# An antibody Fv at the helical face of PatD

A helical surface that mixes hydrophobic, polar and charged side chains poses a chemical problem: a binder must shield the greasy groups from water without leaving the polar ones buried and unpaired. Here that surface belongs to PatD, the heterocyst frequency control protein from Nostocales, and the binder is an antibody Fv.

Target sequence: MSLNFKKYQEFATFLEQLSSDVTETRLDAPTLRQRLVVLRQWFVEQIVPLSDVDWREQSYQTEMSKQLRLLEIDMMFFQGARQSSTAQARMKTISDRITTLIQYCHAILQQEAPED

Starting Fv: VH: EVQLLESGGGLVQPGGSLRLSCAASGFSQESLWESWVRQAPGKGLEWVSSIISFIKKTYYADSVKGRFTISRDNSKNTLYLQMNSLRAEDTAVYYCARDSVDGFDLGLALDVWGQGTTVTVSS VL: QAVLTQPASLSASPGASASLTCTLRSGLSIGSKTIYWYQQKPGSPPQYLLRYKSDSDKQQGSGVPSRFSGSKDASANAGILLISGLQSEDEADYYCMITHNMIRVFGGGTKLTVL

Co-folded model of the target and the binder:
């Protein structure tokens, strides 16, 4: 597994942990936002500078950056939700974005997988 | 009111060991990105080690790698620094510092610091 | 070679402005970095002042007067802490910090004297 692909595998693992954190009701919204900020910093410092990135991989990185920004906004709105139905809808949007991010990591990782 | 309190410093001979503790109180949630920063007498700040608990990552300055181990006990909300094979150049005030979860900082600044604990390594 | 370089000392008069620089090593770009600034008085731990990445992405620390502000000089590859309306209590050591490759890196510090 190349250095680049090790980074995407790590990020997928962190995103899976974040997805689990979102579904557990014990953590407050400020803590979830802080975890997201840490993951975005990790992405910026560990993935964005990767070398030998082709056009397809660059396209996924760009989409991942966009989704991370939107996810921060979603968590801010989730923190402000006063009604149960609004909070539940924002939680679903958050969970769906994390799932999309994980899928992007896996799409990149399949590029270097054995031929099948 | 949020507070960090370091303890465990002292006088130790070269090659000895010490374990520093940093107890946190007044925080509404567990810390996510905690650091040890040291300052030798009359010198500047030097980052030593950090832990990001939820992604299970630890980071060390090259000067301490292999000798120091950062860890935490979530049930006690306490950060530790195990220091082995101590050298004279490890003599410093050791601070724990962490990012606040409150406000607009989004948790990346070291905005809460303890008072420090002094480690002196000499024969 | 140090990642961040700060001048060792700077003097300025009460009421004037002081511009403290934090220069990032060549090969690294200040444009993508957030610069964090800390004040330290003798016998005390450092105190967070502010961070600056851009005019739309900056933050003042709690209780820090607005006369402290951050900026960047891209041509010099440097972060800047500006202290206007200097007061005697601004006499302190000032450190910059960045996060690079997931580690925290401090500059060597600048001792500001208010004469």

All structures and binding effects described here are predicted by computation, not measured in a laboratory.

Binder residues carry H: or L: for the heavy or light chain and are numbered sequentially along each, not by an antibody scheme. Target residues have no prefix. Each mutant is built on and compared with the reference, the best design so far, and its mutations are kept only if it becomes the new reference.

## CDR-H2 and the light-chain loops

Would swapping the reference for the H:Ile52Trp, L:Lys33Arg mutant improve predicted binding? No, it is a large setback.

In the reference, H:Ile52 rests against Val38 and L:Lys33 forms a salt bridge with Glu45. The mutant cannot be placed reliably on PatD. Arginine preserves the charge, so crowding by tryptophan is the likelier cause, though neither mutation is tested alone.

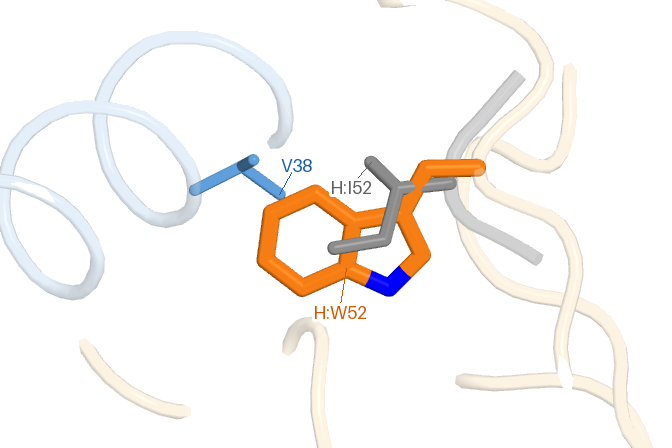
H:Ile52Trp beside Val38, with the old side chain gray, the new one orange and target residues blue. These views use one predicted model apiece and draw its polar contacts as dashes; a bond that most other predictions lack is treated as absent in the text.

After H:Ile55Asp and H:Lys57Val, is the Fv predicted to bind more or less avidly? Far less avidly.

Both original residues lie against Phe14, and H:Lys57 also pairs with Glu10. No dependable binding mode emerges for the mutant. Plausibly, aspartate is costly to bury beside an aromatic ring, while valine cannot replace the salt bridge.

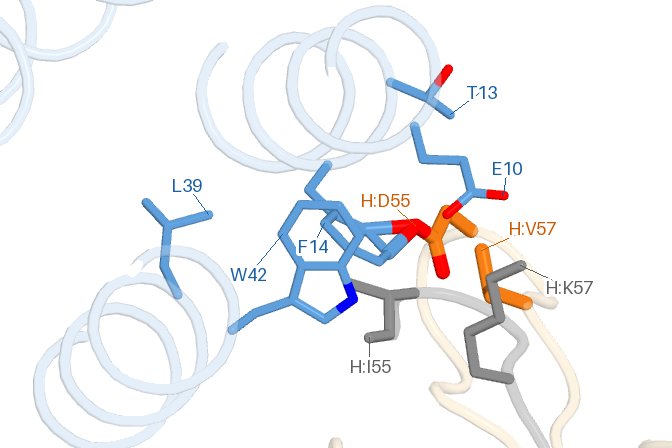
H:Ile55Asp and H:Lys57Val near Glu10, Phe14 and Trp42.

Is the H:Leu106His, L:Met102Val mutant predicted to improve on the reference? No, it is a step backward.

H:Leu106 only grazes Arg33, whereas histidine makes a backbone hydrogen bond with Gln41. L:Met102 lies along Trp42, Glu45 and Gln46, with a backbone hydrogen bond to Glu45; valine retains only the Gln46 contact. Losing methionine's reach may outweigh the new bond.

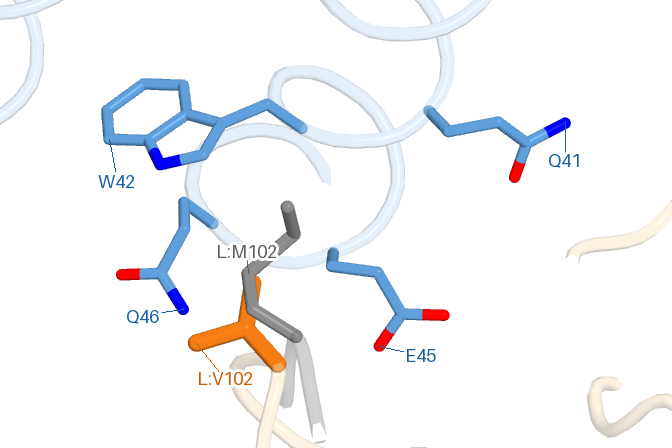
L:Met102Val with Gln41, Trp42, Glu45 and Gln46.

Do H:Ile55Trp and H:Tyr59Ile leave predicted binding unchanged? No, it falls sharply.

Beforehand, H:Ile55 meets Phe14 and H:Tyr59 brushes Trp42. Afterward, the complex is too uncertain to assign contacts. Tryptophan is hydrophobic but may be too bulky here, and removing the tyrosine could also matter.

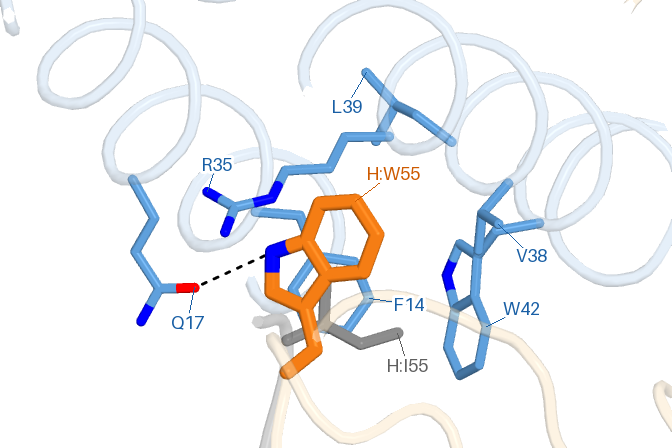
H:Ile55Trp among Phe14, Val38, Leu39 and Trp42.

Is the H:Ile55Thr, H:Ser100Met mutant predicted to bind more strongly? No, it appears to bind much more weakly.

H:Ser100 has no lasting contact with PatD, and the mutant has no well-defined placement. Threonine is branched like isoleucine but smaller and more polar, so it may cover Phe14 poorly. Methionine could also disturb CDR-H3.

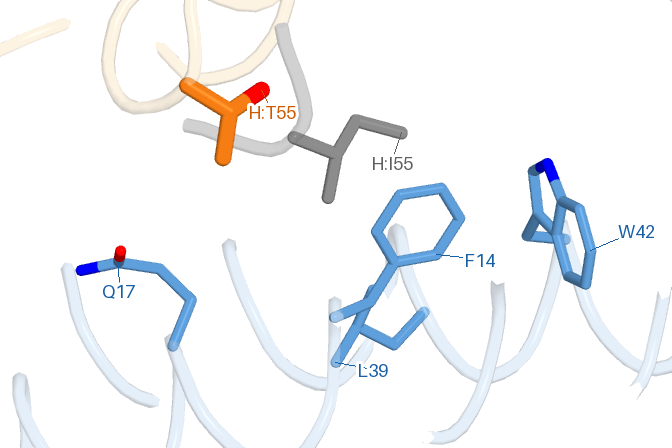
H:Ile55Thr overlaid on the reference pose, with Phe14, Gln17, Leu39 and Trp42.

Would adopting H:Ile55Glu and L:Thr99Arg improve computed binding? No, this is a major setback.

Glutamate replaces the hydrophobic partner of Phe14, and arginine replaces a small residue lightly touching Gln41 and Glu45. The new contacts cannot be trusted. Burying the acid may be costly, and arginine may lack room despite the opposite charge nearby.

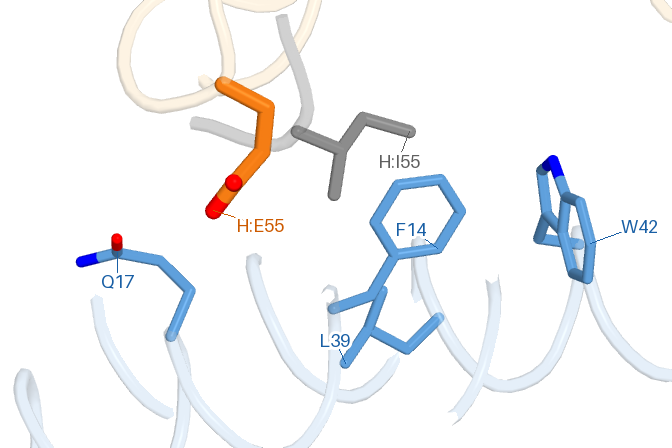
H:Ile55Glu overlaid on the reference pose, with Phe14, Gln17, Leu39 and Trp42.

## Around Glu10 and Val38

After H:Gln29Ala and H:Lys57Asn, is the Fv expected to bind more or less avidly? Less avidly, it seems.

Alanine gives up a faint contact with Thr31. Asparagine loses the Glu10 salt bridge and merely skims Phe14 and Trp42. Although H:Gly103 gains a backbone hydrogen bond to Arg33, lysine's charge and long hydrocarbon stem are probably worth more.

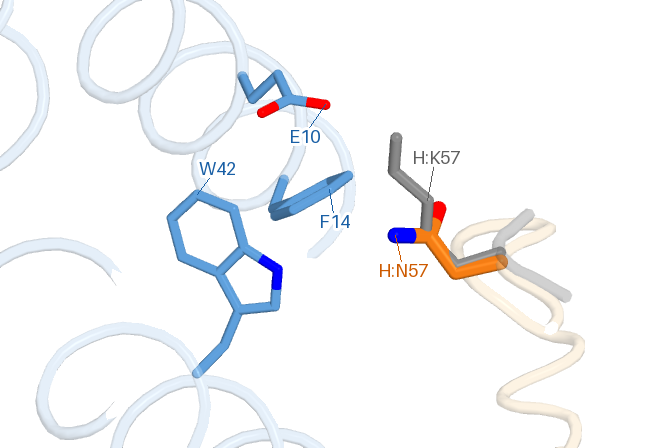
H:Lys57Asn with Glu10, Phe14 and Trp42.

Is the mutant carrying H:Phe54Leu, H:Ser100Asp and L:Thr99Ala a predicted improvement? No, it is a long step backward.

H:Phe54 sits against Arg35, Val38 and Leu39, while the other original residues make little or no contact. Leucine may fill the ring's space poorly, but without a credible model of the mutant complex, the cause remains open.

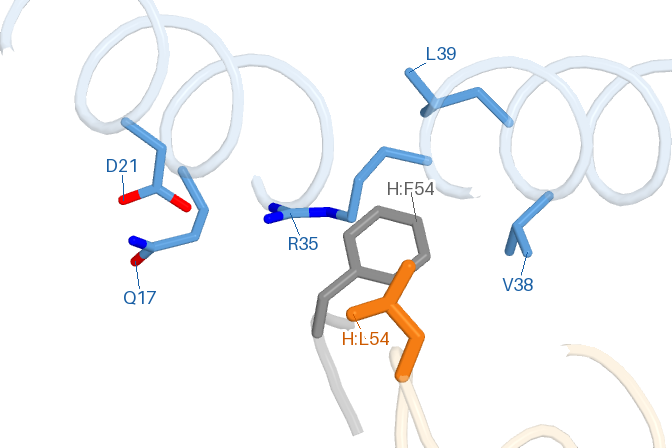
H:Phe54Leu near Arg35, Val38 and Leu39.

Do H:Ser28Ala, H:Leu108Thr and L:Met102Asp leave modelled binding unchanged? No, it drops steeply.

H:Ser28 makes no persistent contact, but H:Leu108 covers Val37, Val38 and Gln41, and L:Met102 spans Trp42, Glu45 and Gln46. How the mutant would sit is unresolved. Both hydrophobic side chains turn polar, probably weakening packing, and aspartate may repel Glu45.

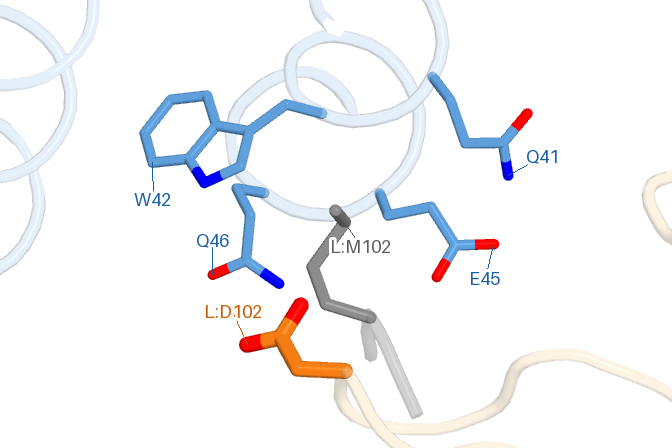
L:Met102Asp overlaid on the reference pose, with Trp42, Glu45 and Gln46.

## CDR-H3 and the surrounding loops

Is the H:Ile55Leu, H:Leu106Trp mutant predicted to bind more strongly? Yes, it appears to, and it becomes the reference.

H:Leu55 keeps the Phe14 contact and adds Val38. Where H:Leu106 scarcely reaches Arg33, tryptophan spreads over Arg33, Leu36, Val37, Glu72 and Met75 and makes a backbone hydrogen bond with Arg40. H:Gly103 and H:Asp105 gain backbone hydrogen bonds to Arg33, while L:Lys33 loses its salt bridge with Glu45. The broad indole plausibly buries much more nonpolar surface, though the leucine may share the credit.

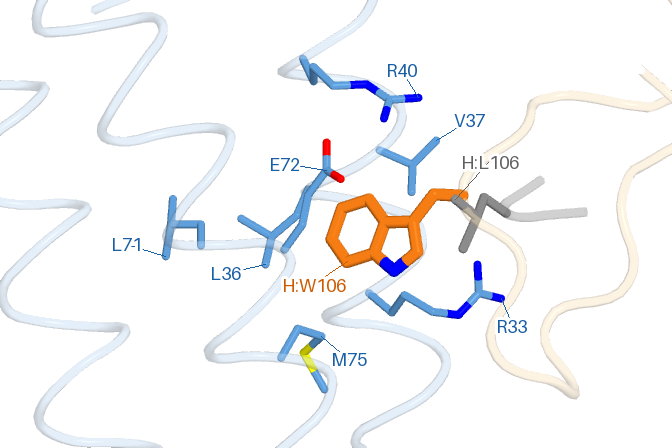
H:Leu106Trp with Arg33, Leu36, Val37, Arg40, Leu71, Glu72 and Met75.

Would swapping this reference for the H:Gly103Pro, L:Thr99Ser mutant improve predicted binding? Yes, it is an improvement, and both mutations are kept.

Proline retains glycine's backbone hydrogen bond to Arg33 and adds one to Gln79. L:Thr99 by now hydrogen-bonds to Gln41 and Glu45; serine keeps only the latter. H:Trp106 also settles against Arg40. Proline may help by stiffening the loop in a useful shape, but its effect is not isolated.

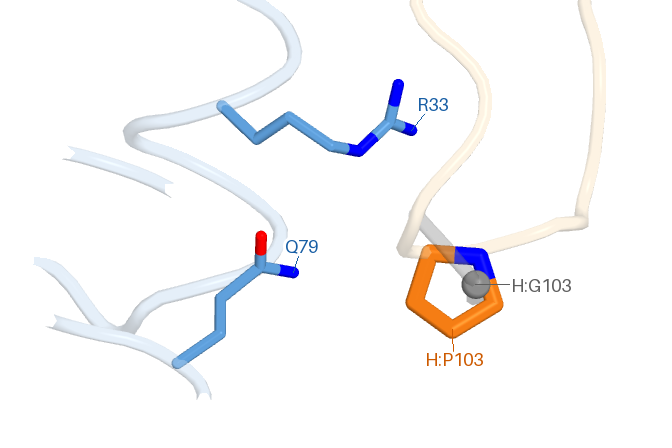
H:Gly103Pro with Arg33 and Gln79.

After H:Leu32Pro, H:Gly107Thr and H:Leu110Met, is the Fv predicted to bind more or less avidly? More avidly, so this mutant becomes the reference.

Like their predecessors, H:Pro32 rests on Gln34, H:Thr107 brushes Val37 and H:Met110 makes no stable contact. Elsewhere, H:Val101 gains contact with Gln34 and H:Asp102 a backbone hydrogen bond to Arg33, while H:Pro103 and H:Phe104 let go of Gln79. These exchanges do not clearly explain the gain.

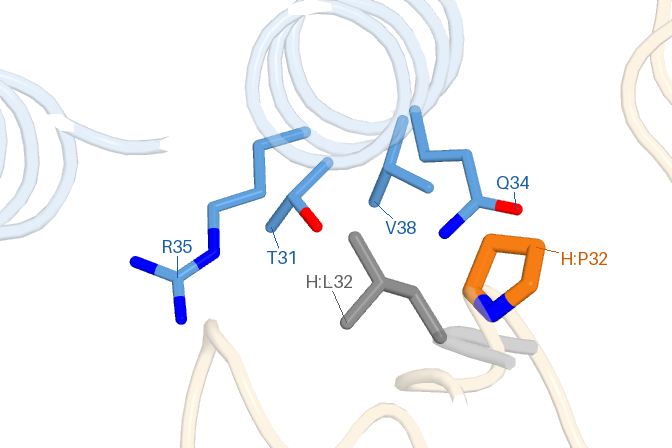
H:Leu32Pro with Thr31, Gln34, Arg35 and Val38.

Is the H:Lys57Tyr, H:Phe104Arg mutant predicted to improve on the reference? No, it is a large step backward.

Tyrosine keeps the Phe14 contact but forfeits the Glu10 salt bridge. Arginine, like the phenylalanine it replaces, only grazes Arg33, and H:Pro32 gains contact with Val38. Covering Phe14 seems no substitute for pairing with Glu10, although a positive charge near Arg33 may also hurt.

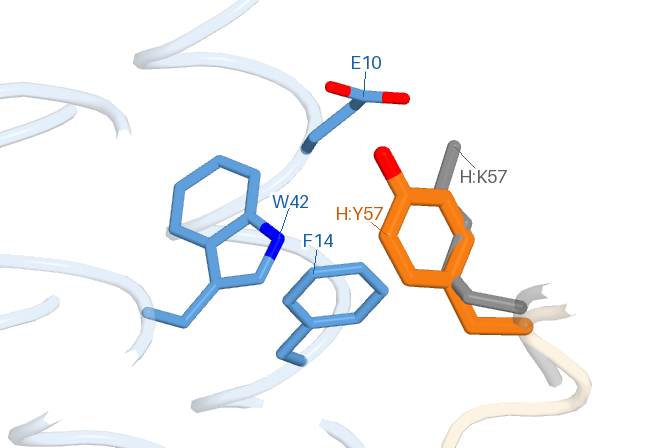
H:Lys57Tyr with Glu10, Phe14 and Trp42.

## The surface around Val37

Do H:Lys57His, H:Trp106Gln and L:Asn101Ala leave computed binding unchanged? No, it goes down.

Histidine stays on Phe14 but offers Glu10 a hydrogen bond in place of a salt bridge. Glutamine lies against Arg33, abandoning tryptophan's hold on Leu36, Val37, Arg40, Leu71, Glu72 and Met75. L:Ala101 still bonds to Glu45 and Gln46, through backbone. The Fv shifts, gaining some contacts and losing others, including that of H:Phe54 with Leu39. The missing indole and the lost ion pair are both plausible causes.

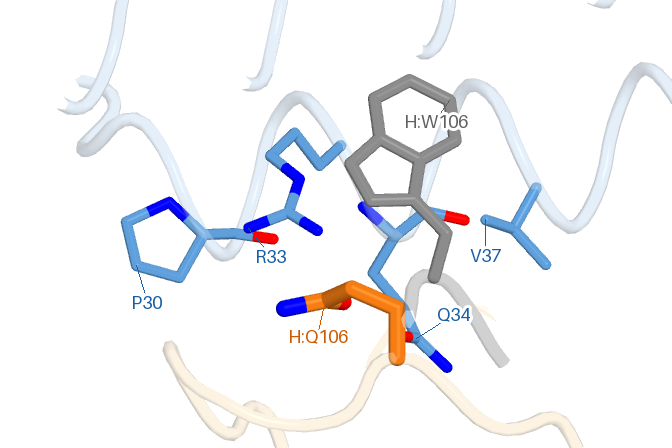
H:Trp106Gln with Pro30, Arg33, Gln34 and Val37, the reference overlaid on the mutant's pose.

Is the H:Pro103Glu, H:Leu108Val mutant predicted to bind more strongly? No, it appears to bind more weakly.

Glutamate makes a backbone hydrogen bond to Arg33, which proline now only skims. Valine, however, reduces leucine's packing against Val37, Val38 and Gln41 to glancing contact with Val37 and Gln41. CDR-H1 gains some packing, but H:Glu30 loses its bond to Gln34, H:Phe54 leaves Leu39 and H:Trp106 leaves Leu71. Valine may be too short, and removing proline may loosen the loop.

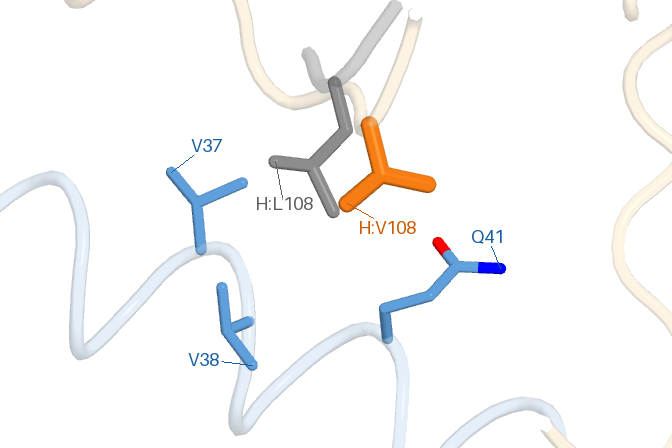
H:Leu108Val with Val37, Val38 and Gln41.

## The whole interface

The best design carries H:Leu32Pro, H:Ile55Leu, H:Gly103Pro, H:Leu106Trp, H:Gly107Thr, H:Leu110Met and L:Thr99Ser, and is predicted to bind far better than the starting Fv.

Final Fv: VH: EVQLLESGGGLVQPGGSLRLSCAASGFSQESPWESWVRQAPGKGLEWVSSIISFLKKTYYADSVKGRFTISRDNSKNTLYLQMNSLRAEDTAVYYCARDSVDPFDWTLAMDVWGQGTTVTVSS VL: QAVLTQPASLSASPGASASLTCTLRSGLSIGSKTIYWYQQKPGSPPQYLLRYKSDSDKQQGSGVPSRFSGSKDASANAGILLISGLQSEDEADYYCMISHNMIRVFGGGTKLTVL

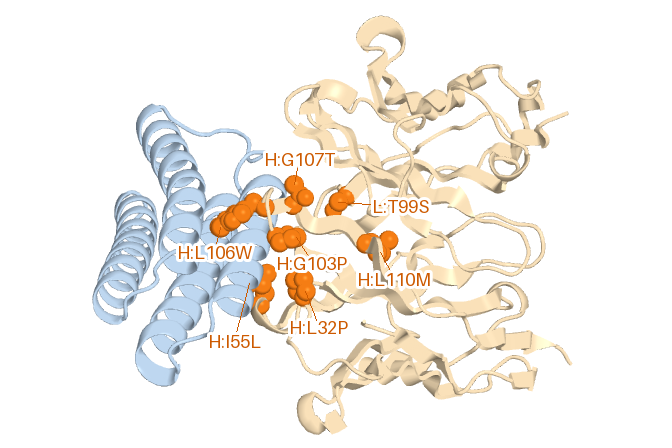
The final complex, with PatD pale blue, the Fv pale orange and side chains that differ from the start as orange spheres.

Because every mutant combines mutations, preferences at single positions are inferences. The predictions favor well-fitted hydrophobic side chains: an aromatic H:Phe54 against Leu18, Arg35 and Leu39; a medium aliphatic H:Leu55 against Phe14, Val38 and Trp42; and a broad H:Trp106 reaching from Leu36 and Val37 to Leu71 and Met75. H:Leu108 needs the length to cover Val37, Val38 and Gln41, as does L:Met102 for Trp42, Glu45 and Gln46.

Around these, the favored design pairs a positive H:Lys57 with Glu10 and a negative H:Glu30 with Arg35. L:Ser99 hydrogen-bonds to Glu45, L:Asn101 to Glu45 and Gln46, and the proline-containing CDR-H3 makes a backbone hydrogen bond with Arg33.

The predictions disfavor acidic, polar or oversized replacements for H:Leu55, giving up the Glu10 salt bridge, and smaller or more polar side chains in place of H:Phe54, H:Trp106, H:Leu108 or L:Met102.